# Side-chain choices in a minibinder for a bacterial glutaredoxin-related protein

The target, a bacterial glutaredoxin-related protein or one domain of it: MNQPVLFFSELCPDTAPFVAALNARGIGYEAVNITASIKNLKRFLALRDSHTAFDARKAQGAIGIPVLQLADDSLVFRIEDLPPMV

The starting design, a minibinder of 74 residues: SPKDLPVSEQEDELEPIQFEFIKEFFEARMRGEDLRRVKRAILRRFKKIVSGFSPSPPQAARDLLDEILDRIAA

Predicted complex (target, then binder):
């Protein structure tokens, strides 16, 4: 199973509580700061362009970060939707 | 001068400039600014910077920036 991937930006205020929730649950992840490099941004945009889970965020005018991509390619945008510790 | 550099080196010099504009656009979106106005201003400012480069590598760099800003705004 691939490790979950967190897409975030240090410019986004929702990042800190989301990361705290991940740490509290012991969820390991690869951290991808989308405002650290064009490479990271392109990786995020490829996901955002193709994954329909972003449709509601796009309709609201939101970028859609932070977001956790799980190993099964499902996306978690909200802390209450995070998986329980296994 | 930038005009004396090979095409690939000119593009390398432009990447940090592109990225700073991309970050400016992200911040504008988070602040709820008018993204059409902000994009237009960014592209105008970028075009002025690249006008010092020759020959056509400025177009590819501008097209990349234009594309990325549109994908962010989508």
């Amino acid at each position: 199973m691939n490790q979950p991937v967190l897409f975030f930006s240090e410019l986004c205020p929702d990042t800190a509580p989301f990361v705290a929730a991940l740490n509290a649950r012991g969820i390991g992840y690869e951290a991808v700061n989308i405002t650290a490099s064009i490479k990271n941004l392109k990786r995020f945009l490829a996901l955002r362009d193709s994954h329909t889970a972003f449709d509601a965020r796009k309709a609201q005018g939101a970028i859609g970060i932070p977001v956790l991509q799980l190993a099964d390619d499902s996306l978690v945008f909200r802390i209450e939707d995070l998986p329980p510790m296994v | 001068s930038p005009k004396d550099l090979p095409v690939s080196e000119q593009e390398d010099e432009l990447e940090p400039i592109q990225f700073e504009f991309i970050k400016e656009f992200f911040e504008a979106r988070m602040r709820g600014e008018d993204l059409r106005r902000v994009k237009r201003a960014i592209l105008r400012r970028f075009k002025k910077i690249v006008s010092g480069f020759s020959p056509s590598p400025p177009q590819a760099a501008r097209d990349l920036l234009d594309e990325i800003l549109d994908r962010i705004a989508a």

The site on the target includes a helical surface, where hydrophobic I38, L41 and L45 lie among charged K42, R48 and D49, and loops that contribute L11, T35, S37, G61, A62 and I63. The binder meets it mainly through helices 1 and 3. All structures and effects on binding described here are computed, not measured.

Each variant is compared with the baseline, the best design up to that point, which at first is the starting design.

## 1. I to W at position 72

Problem: Binder I72, in helix 3, rests against target L45. What happens when a much larger tryptophan takes its place?

Solution: Computed binding goes down, and I72 stays. W72 reaches target L41 and I63 instead of L45, and other contacts shift: binder E15 gains a salt bridge with target K42, while binder I68 replaces R71 against target L45. The bulky ring probably forces the binder into a less favorable fit.

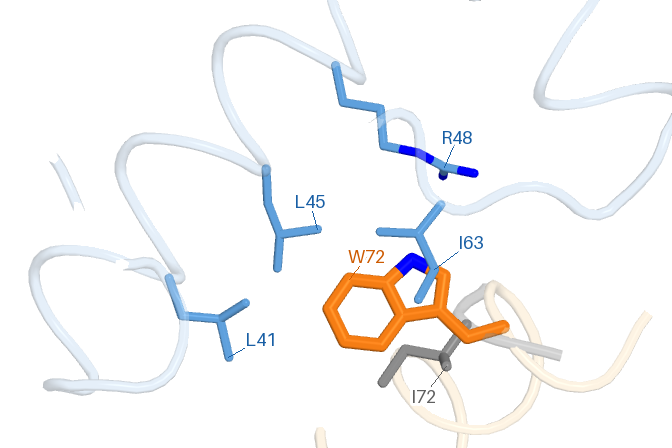
I to W at position 72, with the old binder overlaid on the new pose, the old side chain in gray, the new one in orange and target L41, L45, R48 and I63 in blue. These views use one predicted model apiece and draw its polar contacts as dashes; the text counts only contacts that most of the models share.

## 2. F to Y at position 26

Problem: Binder F26, in helix 1, contacts target I34, T35, L41 and I63. What does adding a hydroxyl to its ring do?

Solution: The modelled interface deteriorates sharply, so the mutation is dropped. The binder can no longer be placed reliably on the target, leaving no contacts to interpret. A plausible cause is that the hydroxyl lengthens an already large side chain and pushes a polar group into mostly hydrophobic surroundings.

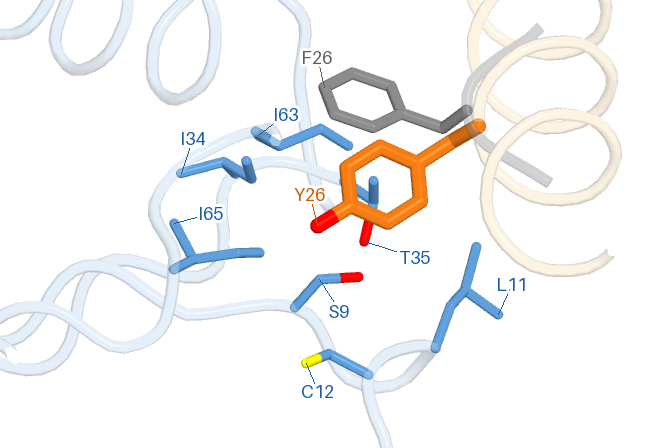
F to Y at position 26, with target L11, C12, I34, T35 and I63 among the residues drawn.

## 3. F to L at position 26

Problem: The same binder F26, lying against target I34, T35, L41 and I63, becomes a smaller, nonaromatic leucine. How does this variant fare?

Solution: Computed binding goes up by a large margin, and L26 enters the baseline. The leucine keeps only the contact with target I63, but binder K23 now reaches target T35 and binder M30 reaches target I63. A smaller hydrophobic side chain may let the rest of helix 1 settle against the target loops.

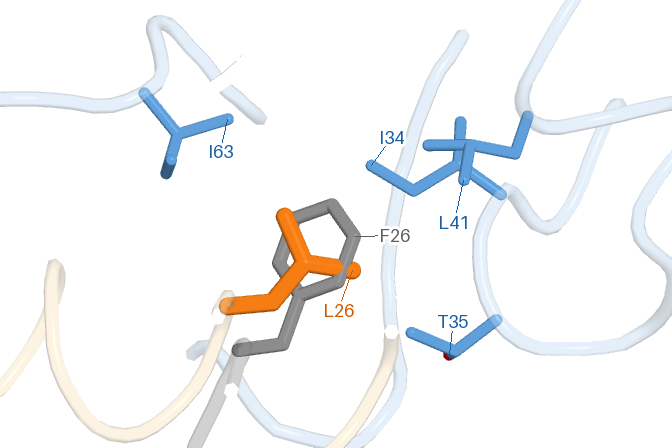
F to L at position 26, beside target I34, T35, L41 and I63.

## 4. R to W at position 71

Problem: Binder R71, in helix 3, touches target L45, forms a salt bridge with D49 and has a backbone hydrogen bond to R48. What is the effect of tryptophan here?

Solution: The modelled interface deteriorates, and R71 is retained. W71 lies against target K42, L45 and D49, hydrogen bonds to D49 and keeps the backbone bond to R48. Another backbone bond to target R48 passes from binder A74 to I72. The added contacts apparently do not make up for the lost salt bridge.

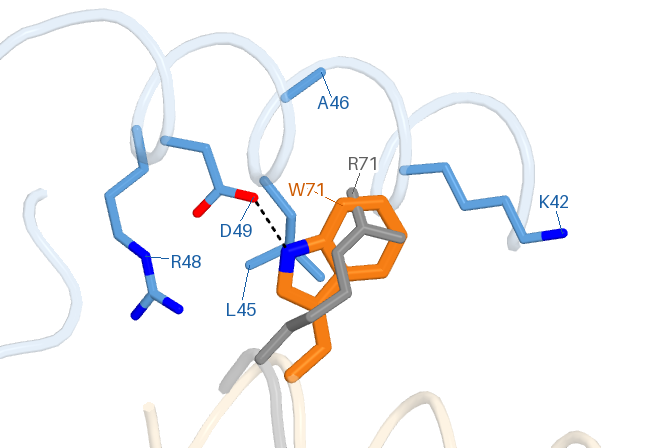
R to W at position 71, near target K42, L45, A46, R48 and D49.

## 5. R to M at position 71

Problem: Methionine is long and flexible like arginine, but uncharged. What follows when it replaces binder R71 next to target L45, R48 and D49?

Solution: Computed binding goes down, leaving the baseline as it is. M71 preserves the contact with target L45 and the backbone bond to R48, but cannot form the salt bridge with D49. Both replacements at this position remove that charge pair, which suggests that it matters.

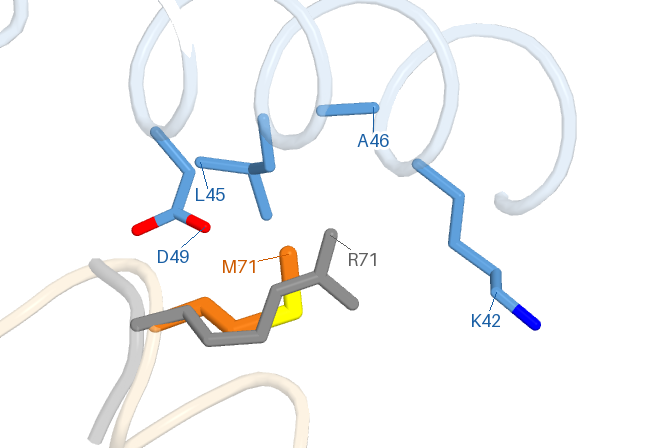
R to M at position 71, near target K42, L45, A46 and D49.

## 6. I to Q at position 72

Problem: Binder I72 makes a hydrophobic contact with target L45. How does the design respond to a polar glutamine?

Solution: Computed binding goes down steeply, and the variant is set aside. Its placement on the target is too uncertain to assign contacts. Burying an amide against a leucine is likely costly, because the amide gives up hydrogen bonds to water without finding new partners.

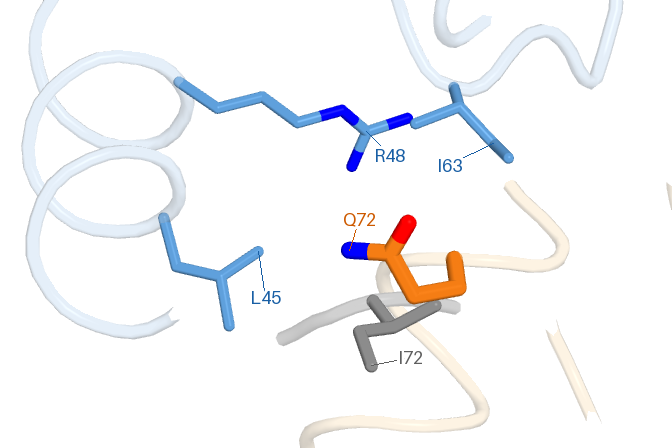
I to Q at position 72, with target L45, R48 and I63.

## 7. F to I at position 19

Problem: In the baseline, binder F19 on helix 1 spreads over target T35, A36, S37, I38 and L41. What does a compact, branched isoleucine do there?

Solution: The modelled interface improves greatly, and I19 is carried forward with L26. I19 covers only target T35, S37 and I38. Binder E15 gains a hydrogen bond to the backbone of target I38, and binder K23 and L26 reach target L11, although binder I22 loses touch with target I38. Removing the ring seems to let helix 1 seat better as a whole.

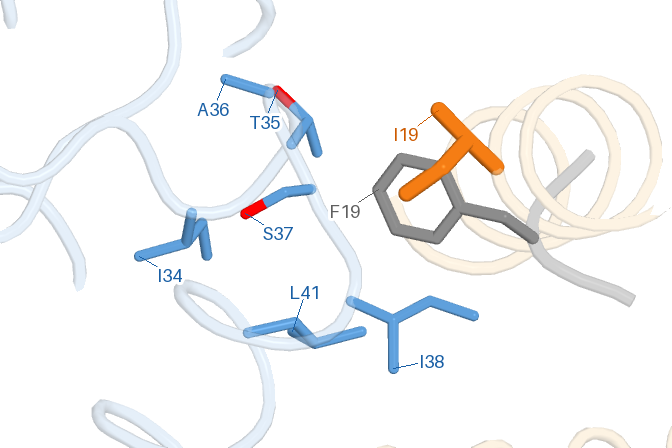
F to I at position 19, beside target I34, T35, A36, S37, I38 and L41.

## 8. F to Y at position 21

Problem: Binder F21 is in helix 1 but makes no consistent contact with the target. What comes of changing it to tyrosine?

Solution: Computed binding is essentially unchanged, so F21 remains. Y21 also stays clear of the target, which probably explains why the hydroxyl is tolerated. A salt bridge appears between binder K23 and target E10, without an evident benefit.

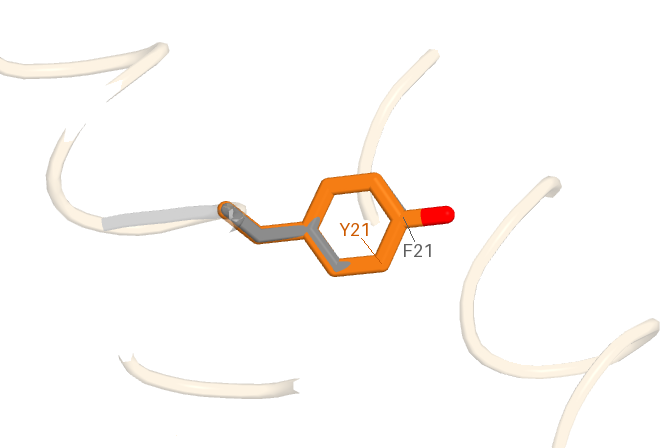
F to Y at position 21, with no target residue close enough to be drawn.

## 9. P to A at position 58

Problem: Binder P58, in helix 3, has no lasting contact with the target. How does an alanine variant compare?

Solution: Computed binding goes up, and A58 joins the baseline. The alanine does not engage the target either, so contacts do not explain the gain. Alanine generally suits a helix better than proline does, and an indirect effect on helix 3 is one possibility.

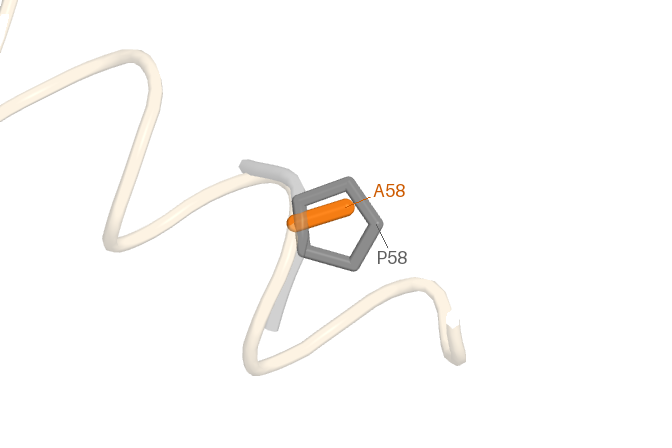
P to A at position 58, with no target residue near enough to show.

## 10. L to K at position 64

Problem: Binder L64, in helix 3, leans on target K42. What happens if it too becomes a lysine?

Solution: The modelled interface holds steady, and the baseline keeps L64. K64 still touches target K42, now with their positive charges close together. Both side chains are flexible, and surrounding water may soften the repulsion.

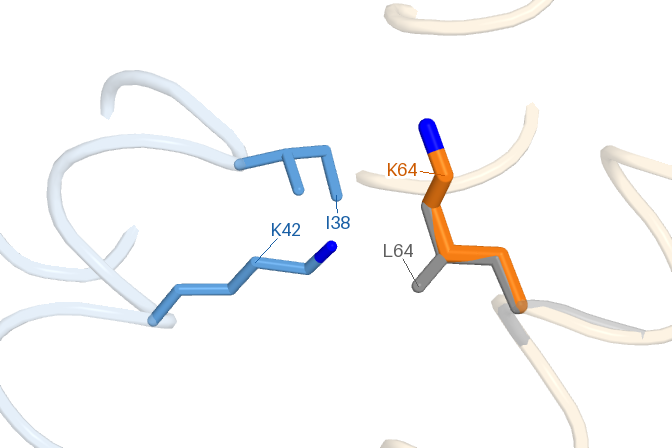
L to K at position 64, next to target I38 and K42.

## 11. L to D at position 26

Problem: Binder L26 now sits against target L11 and I63. What is the result of a short, negatively charged aspartate?

Solution: The modelled interface deteriorates severely, and L26 stays. D26 only grazes target I63, and neither it nor binder E27 contacts target L11. Among other shifts, binder R29 loses its hydrogen bond to the backbone of target K58. New contacts from binder R29 to target A62 and binder I72 to target I63 do not compensate. The likely problem is a charge placed against hydrophobic side chains.

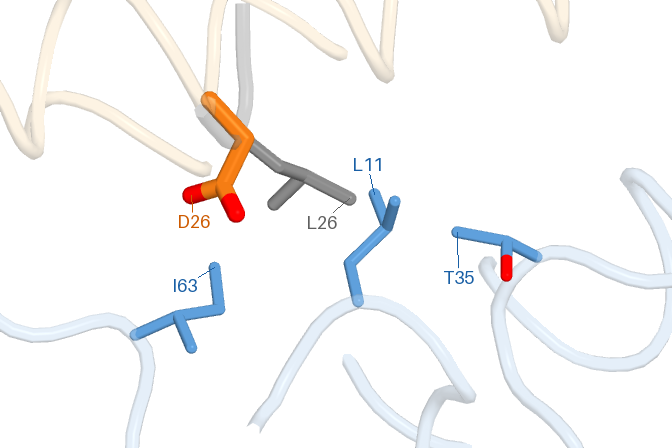
L to D at position 26, with target L11, T35 and I63.

## 12. R to I at position 29

Problem: Binder R29, in helix 1, hydrogen bonds to the backbone of target K58, G61 and A62, touches G61 and I63, and lies near the like charge of R48. How does isoleucine compare?

Solution: Computed binding stays about level, and the mutation is not kept. I29 retains only the contact with target I63. Losing the hydrogen bonds may be offset by relief from repulsion with target R48 and by no longer having to strip water from a charged group.

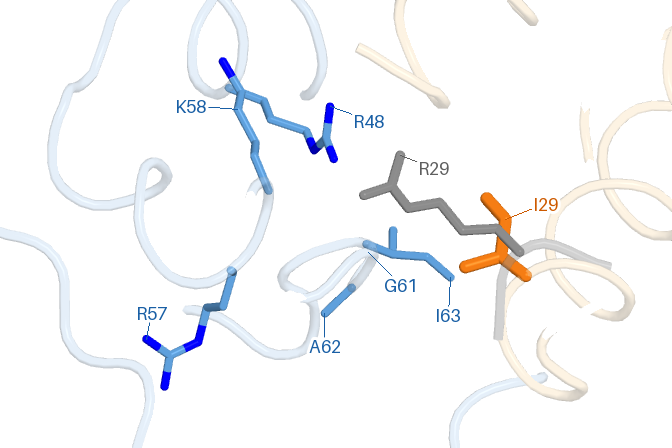
R to I at position 29, near target R48, R57, K58, G61, A62 and I63.

## 13. I to M at position 68

Problem: Binder I68, in helix 3, meets target I38, L41 and L45. What does an unbranched methionine change?

Solution: There is little difference in computed binding, so I68 remains. M68 keeps target L41 and trades I38 and L45 for K42. Either hydrophobic side chain seems able to cover this part of the target adequately.

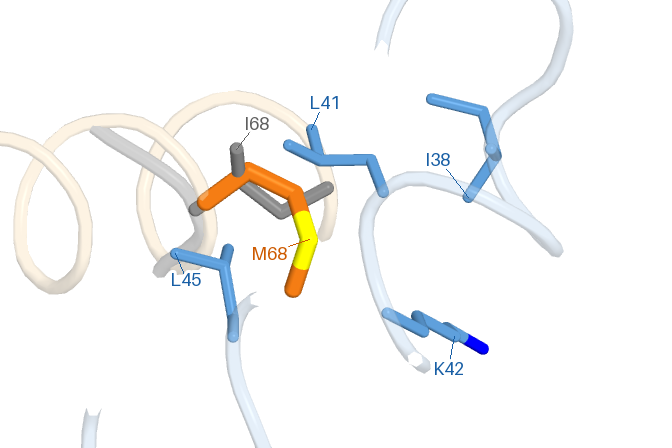
I to M at position 68, beside target I38, L41, K42 and L45.

## 14. E to T at position 27

Problem: Binder E27, in helix 1, lies against target L11. What follows from a shorter, neutral threonine?

Solution: The modelled interface neither improves nor deteriorates, and E27 is retained. T27 makes only glancing contact with target L11. The original contact probably contributes little, perhaps because neighboring binder residues also cover that leucine.

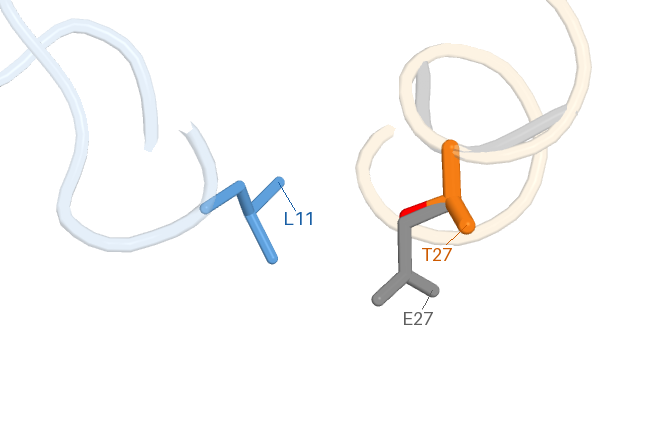
E to T at position 27, next to target L11.

## 15. I to L at position 19

Problem: Binder I19 contacts target T35, S37 and I38. What is the effect of leucine, which has the same size but different branching?

Solution: Computed binding is much the same, and the baseline keeps I19. L19 holds on to target S37 and I38 but loses T35. With both isomers faring alike, moderate size and aliphatic character appear to matter more here than exact shape.

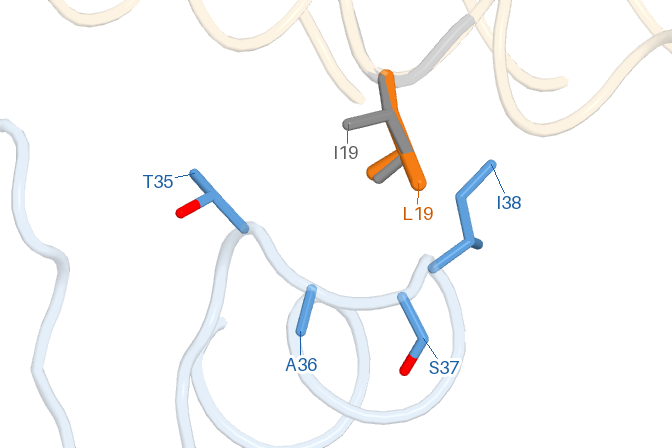
I to L at position 19, with target T35, A36, S37 and I38.

## 16. L to D at position 64

Problem: Binder L64 touches the positively charged target K42. How does the design fare with a negative aspartate there?

Solution: No clear change in computed binding results, so L64 stays. D64 forms a salt bridge with target K42, and binder I68 also comes into contact with that lysine. The charge pair may gain little over the interactions each partner could make with water.

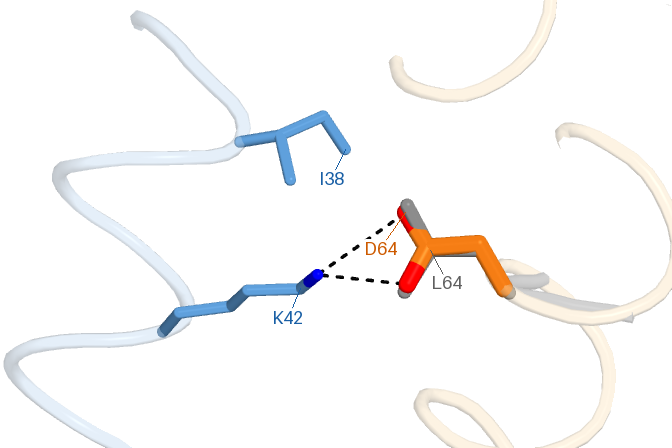
L to D at position 64, near target I38 and K42.

## 17. L to V at position 64

Problem: Valine is hydrophobic like leucine, but shorter. What happens when it replaces binder L64 against target K42?

Solution: The modelled interface is about as good as before, and the baseline stands. V64 hardly reaches target K42. Since lysine, aspartate and valine all perform like leucine, this contact probably carries little weight.

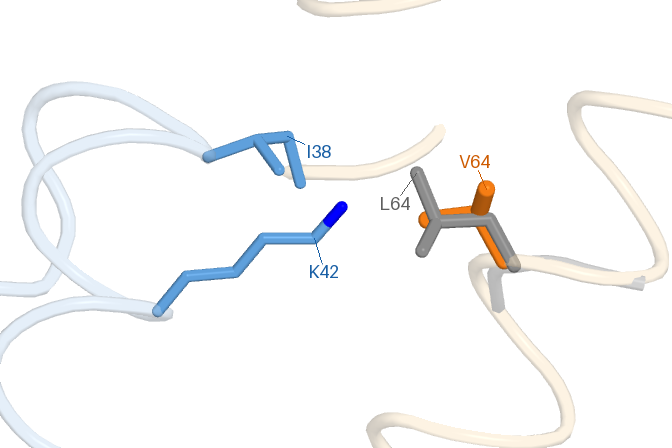
L to V at position 64, beside target I38 and K42.

## The best design

The best design combines F to L at position 26, F to I at position 19 and P to A at position 58. Its computed binding is far above that of the starting design, and its interface is predicted with confidence.

Its sequence: SPKDLPVSEQEDELEPIQIEFIKEFLEARMRGEDLRRVKRAILRRFKKIVSGFSPSPAQAARDLLDEILDRIAA

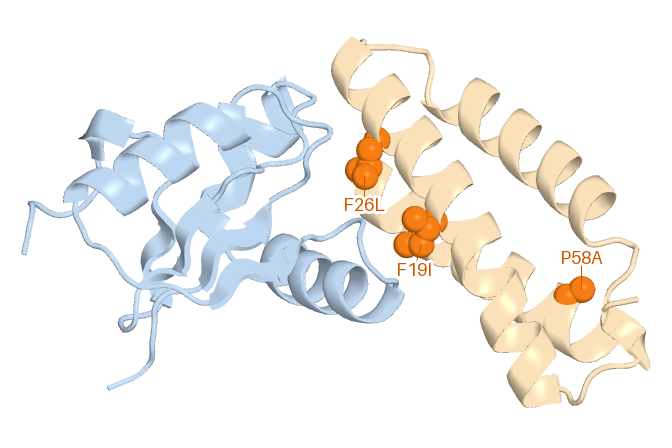
The whole final complex, with the target in pale blue, the binder in pale orange and the side chains that differ from the start as orange spheres.

## What this target wants from a binder

On binder helix 1, the predictions favor medium-sized aliphatic side chains: isoleucine or leucine at position 19 against target S37 and I38, and leucine at position 26 against target L11 and I63. Phenylalanine at either position touches more of the target yet fares much worse.

On binder helix 3, they favor arginine at position 71, paired with target D49, and isoleucine at position 72, against target L45. Position 68 accepts isoleucine or methionine beside target L41. Alanine is preferred to proline at position 58, for reasons the contacts do not reveal. Binder positions 21, 27, 29 and 64 tolerate the mutations tried, even when hydrogen bonds disappear or a salt bridge forms.

For predicted binding, the things to avoid in the binder are aromatic bulk at positions 19, 26 and 72, polar or charged groups at positions 26 and 72, and loss of the positive charge at position 71.